The target is an Acidobacteriota protein containing an antitoxin Xre/MbcA/ParS-like toxin-binding domain.

Target sequence: MAQATVVHKIAPEKTRRPAIHRGAEDTVSKKKATHLFAAVAQGSPIPAGRLRAEIIPDSSWKRSGATLSPSASQSALRLQRVLTLAEAVWGEKEPAVNWLNTPHPELRGATPYSLLKTESGGRAVEDLLIALEHGFAV

The site consists of helices and loops in its C-terminal half, and the binder is a 117-residue nanobody.

Starting binder: QVQLVESGGGLVQAGDSLRLSCAASGRTGSIVTMGWFRQAPGKERERVASIRLFAGRTDYADSVKGRFTISRDNAKRTLYLQMNTLKPEDTAVYYCAALDANLRTYWGQGTQVTVSS

Co-folded model of the target and the binder:
């Protein structure tokens, strides 16, 4: 307990549930993603298009029709989950978005937001936020 | 870095009250949770109370619920633990702790609380 500041819980090795990303709810419309990036931009001096380009490249965005590709959809859903977690930690949207867009020395000057462009970076941000939400009280 | 300095410990009788303070200094802007831990001789350090600085949620160990209250004063960057109805079982070194947004935990030096019967 003394020097242990984070409790890592090993997830069960096997989930009994089938994969859920085959349905329409596992894909994201371009319209819904646009609203998501606009919401992030409200708490940021960075325009929504630039925020989107950080995690969904221009080429992928422009190729999309009404529905994002599976990989772009995963990136948008990752951002949505991260925003929900961050708002729980900071209590409101504006400071949560500020945290996401603040460079950190421990991330080599990267922002938590920029880590969302990859699955592994997004998992690291989610794990950090989950640990912060548990704090000392877990 | 963050420095935490506890004060307010001492020797009291069972049934008395005591208020601990923890002054925080340094780069405190990234702290998201603060709390009090205690360690009695020969026992492991245990969480007593914690407070989420932004969300405001407090959590308490079952052994102190209803008797202890955690609070803070943002202007003074000070965390408090009001300890009422003290029991000999509350005898321990009490530590202030802070958790930053990168999951680093900072500890104070501790302050002794001794409750005699």
């Amino acid at each position: 307990m003394a020097q242990a500041t984070v409790v890592h819980k090993i997830a069960p090795e096997k989930t009994r549930r089938p994969a859920i990303h085959r349905g329409a709810e596992d894909t994201v419309s371009k319209k819904k993603a646009t609203h998501l990036f606009a919401a992030v931009a409200q708490g940021s001096p960075i325009p929504a298009g630039r925020l989107r380009a950080e995690i969904i490249p221009d080429s992928s965005w422009k190729r999309s029709g009404a529905t994002l590709s599976p990989s772009a959809s995963q990136s948008a859903l990752r951002l949505q989950r991260v925003l929900t977690l961050a708002e729980a930690v900071w209590g409101e949207k504006e400071p949560a978005v500020n945290w996401l867009n603040t460079p950190h020395p421990e991330l080599r000057g990267a922002t938590p937001y920029s880590l969302l462009k990859t699955e592994s970076g997004g998992r690291a941000v989610e794990d950090l936020l989950i640990a912060l939400e548990h704090g000392f009280a877990v | 870095q963050v420095q935490l300095v506890e004060s307010g410990g001492g020797l009291v009788q069972a049934g008395d009250s005591l208020r601990l303070s923890c002054a925080a200094s340094g780069r405190t802007g990234s702290i998201v949770t603060m709390g009090w831990f205690r360690q009695a001789p020969g026992k492991e350090r245990e969480r007593v109370a914690s407070i989420r600085l932004f969300a405001g949620r407090t959590d308490y160990a079952d052994s102190v619920k209803g008797r202890f209250t955690i609070s803070r004063d943002n202007a003074k960057r000070t965390l408090y633990l009001q300890m009422n109805t003290l029991k000999p079982e509350d005898t321990a070194v009490y530590y202030c702790a802070a958790l930053d947004a990168n999951l680093r935990t900072y500890w104070g030096q501790g302050t002794q609380v001794t409750v005699s019967s």

Every structure and effect on binding here comes from computational prediction, not measurement. Numbering is sequential along each chain rather than by an antibody scheme. Each variant mutates the current lead, initially the starting binder.

## Positions 54 and 99

Problem: Binder F54 in CDR2 rests against target W90, and L99 in CDR3 against target L132, G135 and F136. Could F54->T with L99->N give a tighter hold?

Solution: No, the predicted hold is far looser. No reliable pose emerges, perhaps because two hydrophobic contacts are weakened at once.

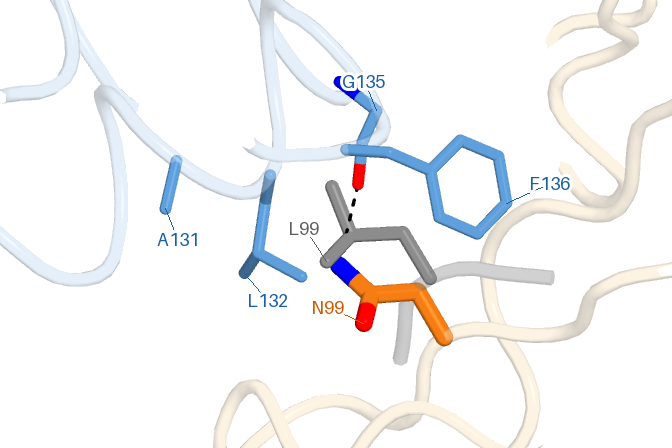
L99->N near target A131, L132, G135 and F136, with the old side chain gray, the new orange and the target blue. Dashes in these pictures mark polar contacts in a single prediction; the description keeps to bonds found in a majority of the models.

## Positions 99 and 103

Problem: Binder L99 meets target L132, G135 and F136, while L103 lies along the target helix at L128, A131 and L132. Would L99->M with L103->I make the binder better?

Solution: Probably not; it looks unchanged, so neither is kept. M99 retains target G135 and F136, and I103 retains target L128 and L132, which apparently suffices.

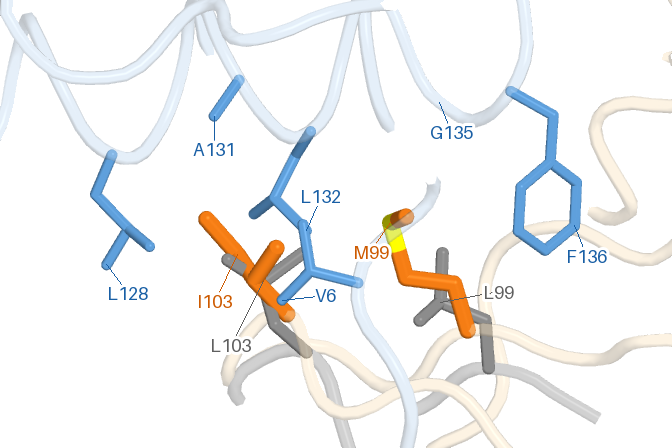
L99->M and L103->I beside target L128, L132 and F136.

## Positions 35 and 105

Problem: Binder G35 in CDR1 and T105 in CDR3 graze target F136, and T105 also brushes target T5. Will the target be bound less tightly after G35->W and T105->N?

Solution: Yes, far less tightly, by prediction. The variant cannot be placed confidently; tryptophan may not fit the space left by a glycine.

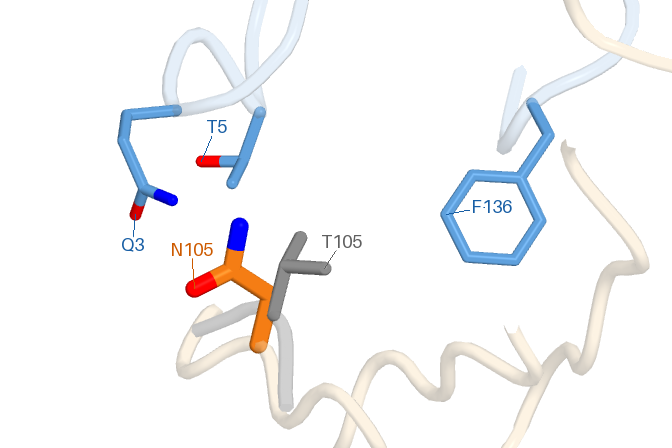
T105->N, laid onto the earlier pose, near target Q3, T5 and F136.

## Positions 103 and 104

Problem: Binder L103 touches target L128, A131 and L132, while R104 has no consistent partner. If I introduce L103->F and R104->Y, does binding go down?

Solution: Yes, predicted binding drops. Adjacent aromatic rings might crowd CDR3, though the pose is too uncertain to tell.

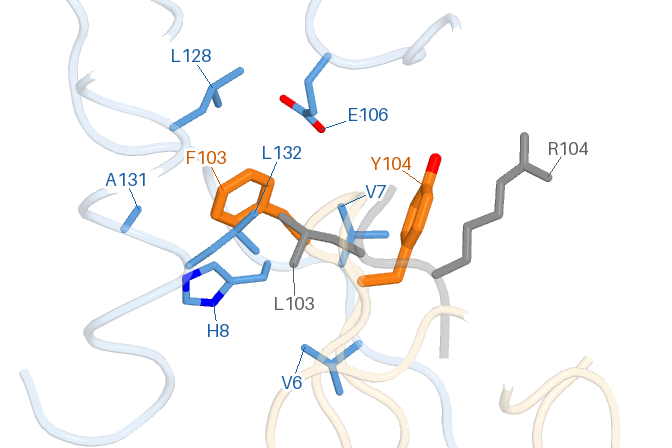
L103->F and R104->Y near target E106, L128 and L132.

## Positions 101 and 103

Problem: In CDR3, binder A101 contacts target W90, and L103 the target helix around L132. Is my colleague right that A101->L with L103->M weakens binding?

Solution: Yes, the prediction agrees. No dependable pose shows why, although the longer side chains may fit poorly.

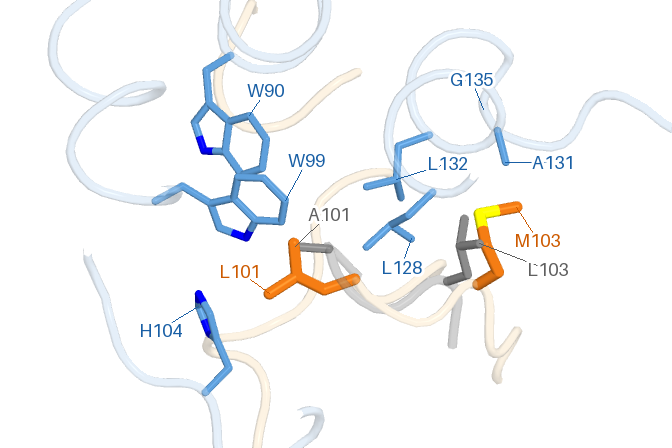
A101->L and L103->M among target W90, W99, L128 and L132.

## Positions 99 and 100

Problem: Binder L99 sits against target L132, G135 and F136, and D100 skims target L132. True or false: L99->I with D100->R binds less tightly than the current lead.

Solution: True, modelled binding is far weaker. The pose is unresolved; added branching or the reversed charge could unsettle CDR3.

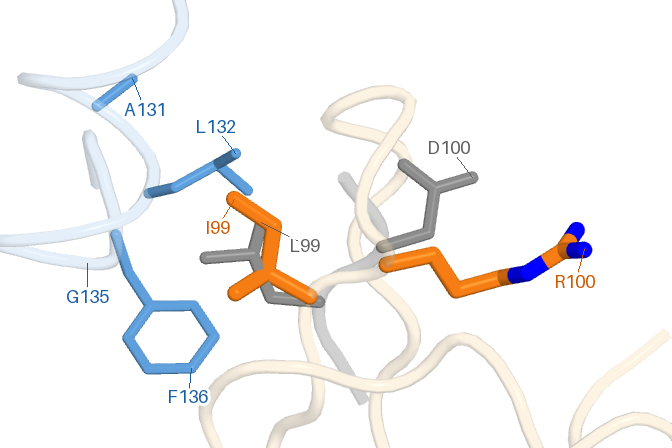
L99->I and D100->R beside target L132, G135 and F136.

## Positions 33 and 103

Problem: Binder T33 in CDR1 borders target F136, and L103 covers target L128, A131 and L132. Could T33->I with L103->I tighten the hold?

Solution: No, a looser hold is expected, with no trustworthy pose. I103 was tolerated alongside M99, which casts suspicion on I33 without isolating it.

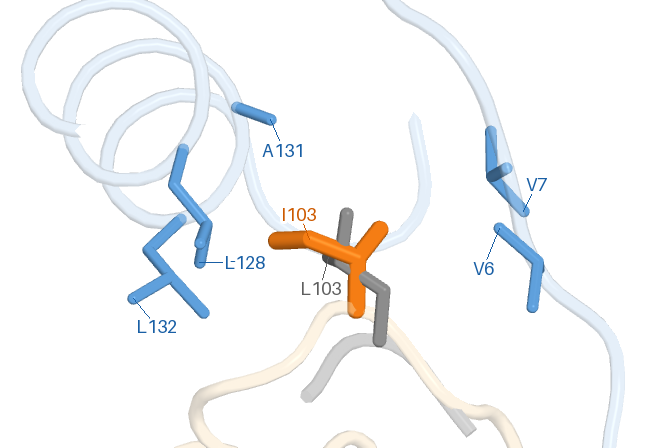
L103->I near target L128, A131 and L132.

## Positions 103 and 104 again

Problem: Binder L103 leans on target L128, A131 and L132, and R104 makes no lasting contact. Would L103->S with R104->K improve the binder?

Solution: Probably not; it looks about the same, and the current lead stays. S103 only grazes target L128 and L132, and K104 finds no steady partner. A large hydrophobic side chain at 103 therefore seems dispensable.

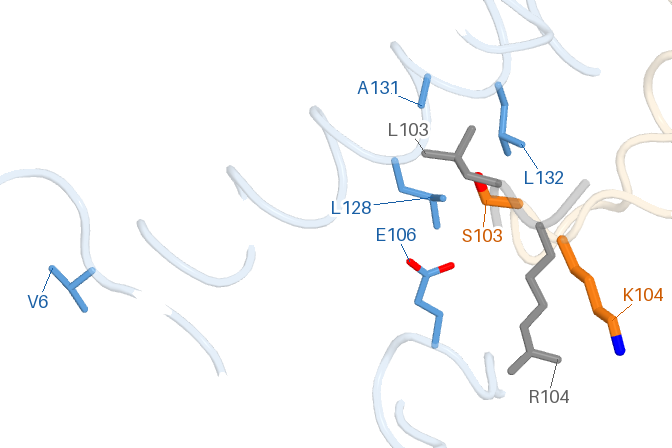
L103->S and R104->K near target E106, L128 and L132.

## Positions 52 and 101

Problem: Binder R52 in CDR2 forms a salt bridge with target E133 and hydrogen-bonds to its backbone, while A101 touches target W90. Will the target be bound less tightly after R52->K and A101->V?

Solution: No, more tightly in the prediction, and this variant becomes the current lead. K52 gives up the salt bridge but hydrogen-bonds to the target backbone at both E133 and G135. V101 stays against target W90. Lysine may suit the exposed carbonyls at the helix end, or valine may fill its space better.

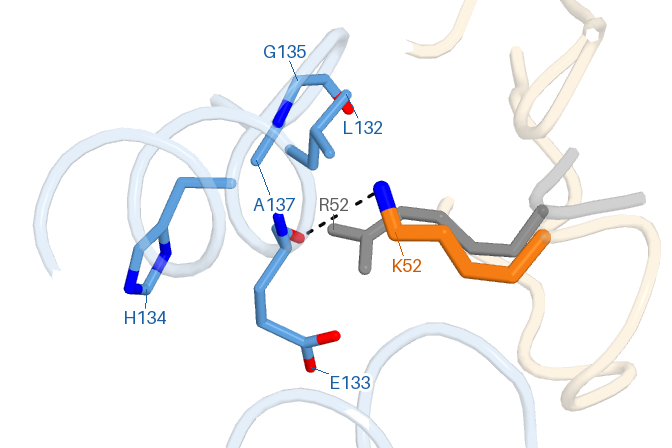
R52->K beside target L132, E133 and G135.

## Positions 54 and 99 again

Problem: Binder F54 contacts target W90, and L99 now contacts target G135 and F136. If I introduce F54->T and L99->E, does binding go down?

Solution: No, predicted binding goes up, and both mutations carry forward. T54 and E99 preserve those contacts, and E99 adds a hydrogen bond to the target F136 backbone. Binder A55 reaches target W90, and binder K52 and R57 gain bonds to the backbone of target L132 and E133, respectively, while binder R47 loses target F136.

T54 fared very differently alongside N99. Glutamate's reach to the backbone may explain this, though positions 52 and 101 have also changed since then.

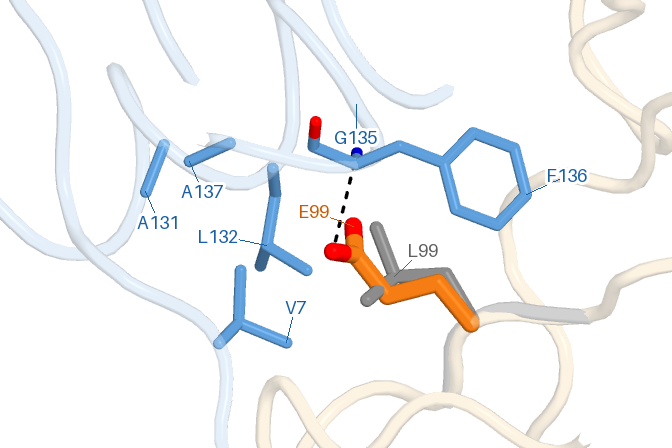
L99->E near target G135, F136 and A137, with the old binder laid onto the new pose.

## Positions 55 and 99

Problem: Binder A55 in CDR2 touches target W90, while E99 lies against target G135 and F136 and bonds to the latter's backbone. Is it true, as my colleague thinks, that A55->S with E99->F binds more poorly?

Solution: Yes, computed binding is much poorer. F99 spreads across target A131, L132, G135 and F136 but cannot form the hydrogen bond, and S55 hardly reaches target W90. Binder K52 and R57 each lose a bond to the target backbone. These losses seem to outweigh the gains, including a salt bridge from K52 to target E133.

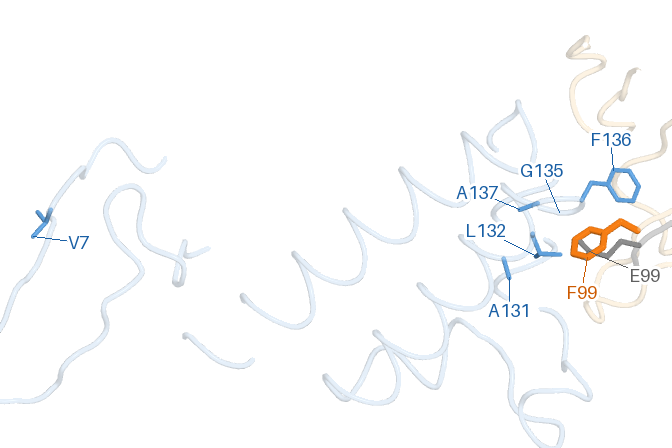
E99->F beside target A131, L132, G135 and F136.

## Positions 97 and 103

Problem: In CDR3, binder A97 meets target F136, and L103 both covers the target helix and pairs its backbone with target V7. True or false: A97->T with L103->P binds less tightly than the current lead.

Solution: True, and the predicted loss is large. T97 still meets target F136, but P103 only skims the helix and loses the bond to target V7. Since serine was tolerated here earlier, proline's rigid backbone and missing amide hydrogen are likelier causes than lost packing, though T97 may contribute.

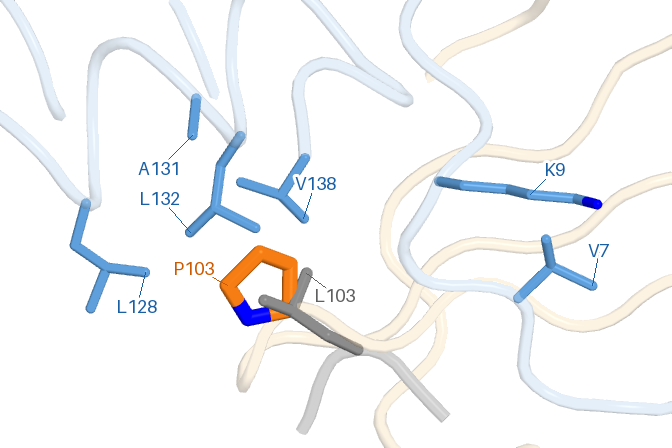
L103->P near target V7, L128, L132 and V138.

## Positions 102 and 105

Problem: Binder N102 brushes target H104, P105 and E106, while T105 contacts target F136 and pairs its backbone with target T5. Could N102->T with T105->F give a tighter hold?

Solution: No, the modelled hold is far looser. T102 settles against target E106 and F105 against target F136, but the T5 pairing disappears, as does binder E99's hydrogen bond. The bulky ring may displace CDR3.

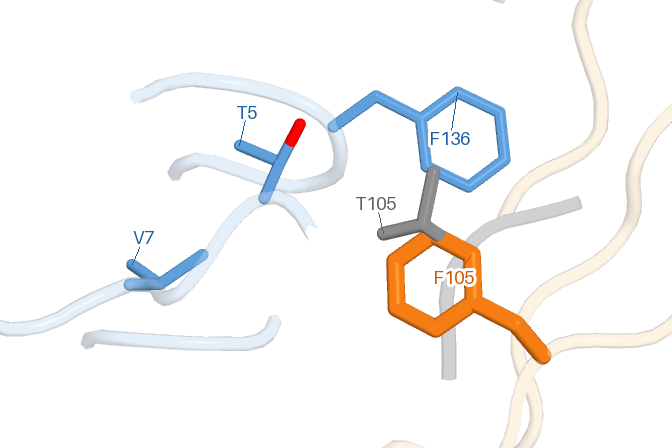
T105->F beside target T5, V7 and F136.

## Positions 29 and 53

Problem: Neither binder G29 in CDR1 nor L53 in CDR2 touches the target consistently. Would G29->D with L53->V make the binder better?

Solution: Probably, yes, and the variant becomes the current lead. Neither new residue makes steady contact, so contacts do not explain the predicted gain. An effect on loop shape is possible.

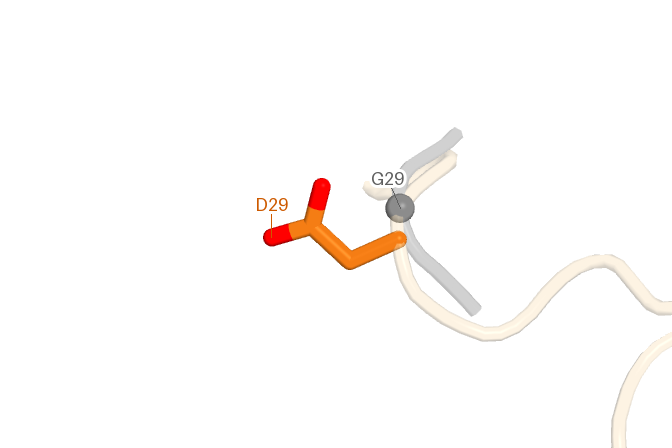
G29->D, with no target residue close enough to draw.

## Returning to positions 54 and 99

Problem: Binder T54 rests on target W90, and E99 on target F136, bonding to its backbone. Will the target be bound less tightly after T54->S and E99->L?

Solution: Yes, far less tightly, by prediction. S54 keeps target W90 and adds a bond to its backbone. L99 contacts target G135 and F136 without a hydrogen bond, binder V32 loses target L132, and binder R57 loses its bond to the target E133 backbone. This again suggests that glutamate helps anchor the pose, although no variant changes it alone.

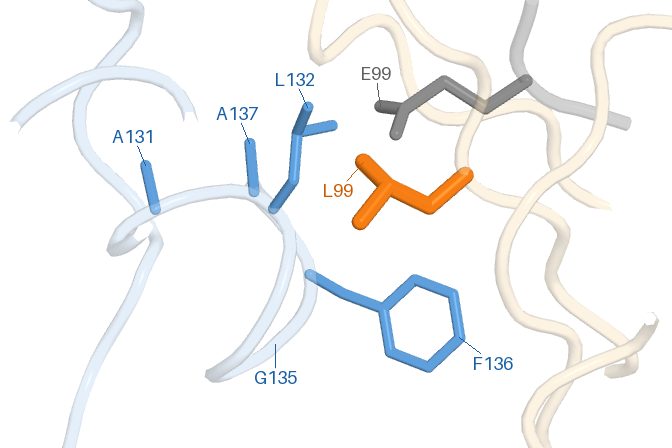
E99->L beside target L132, G135 and F136.

## What the target wants

The best design comes from the G29->D and L53->V variant and also carries R52->K, F54->T, L99->E and A101->V. It is predicted to bind far better than the starting binder, with a confidently modelled interface.

Final binder: QVQLVESGGGLVQAGDSLRLSCAASGRTDSIVTMGWFRQAPGKERERVASIKVTAGRTDYADSVKGRFTISRDNAKRTLYLQMNTLKPEDTAVYYCAAEDVNLRTYWGQGTQVTVSS

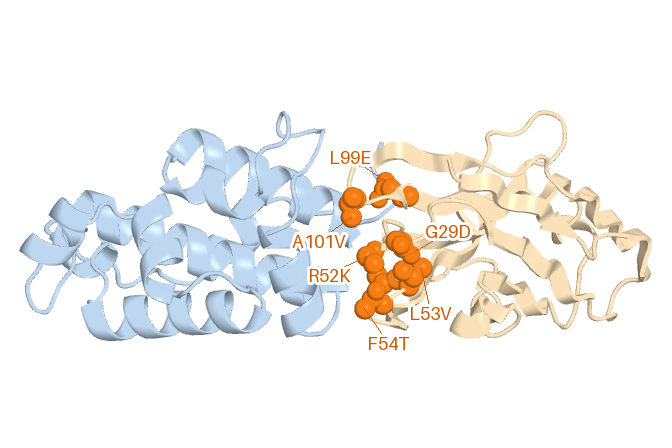
The final complex, with the target pale blue, the binder pale orange and side chains that differ from the start as orange spheres.

The predictions favor a binder that surrounds target F136, here with T33, F37, A97, E99 and T105, and hydrogen-bonds to the nearby backbone. Glutamate at binder 99 bonds to target F136, lysine at 52 to target L132 and E133, and arginine at 57 to target E133, with which it also forms a salt bridge.

Compact side chains seem to suit the edges. Binder T54 and A55 cover target W90, V32 meets target L132, V101 meets target W99 and H104, and N102 engages target H104 and P105. Binder L103 lies on the helix, although isoleucine and serine were each tolerated in one pairing.

Because mutations came in pairs, individual blame is tentative. The predictions disfavor bulky aromatics at binder 35, 103 and 105, proline at 103, and trading glutamate at 99 for a hydrophobic side chain, even one that touches more of the target.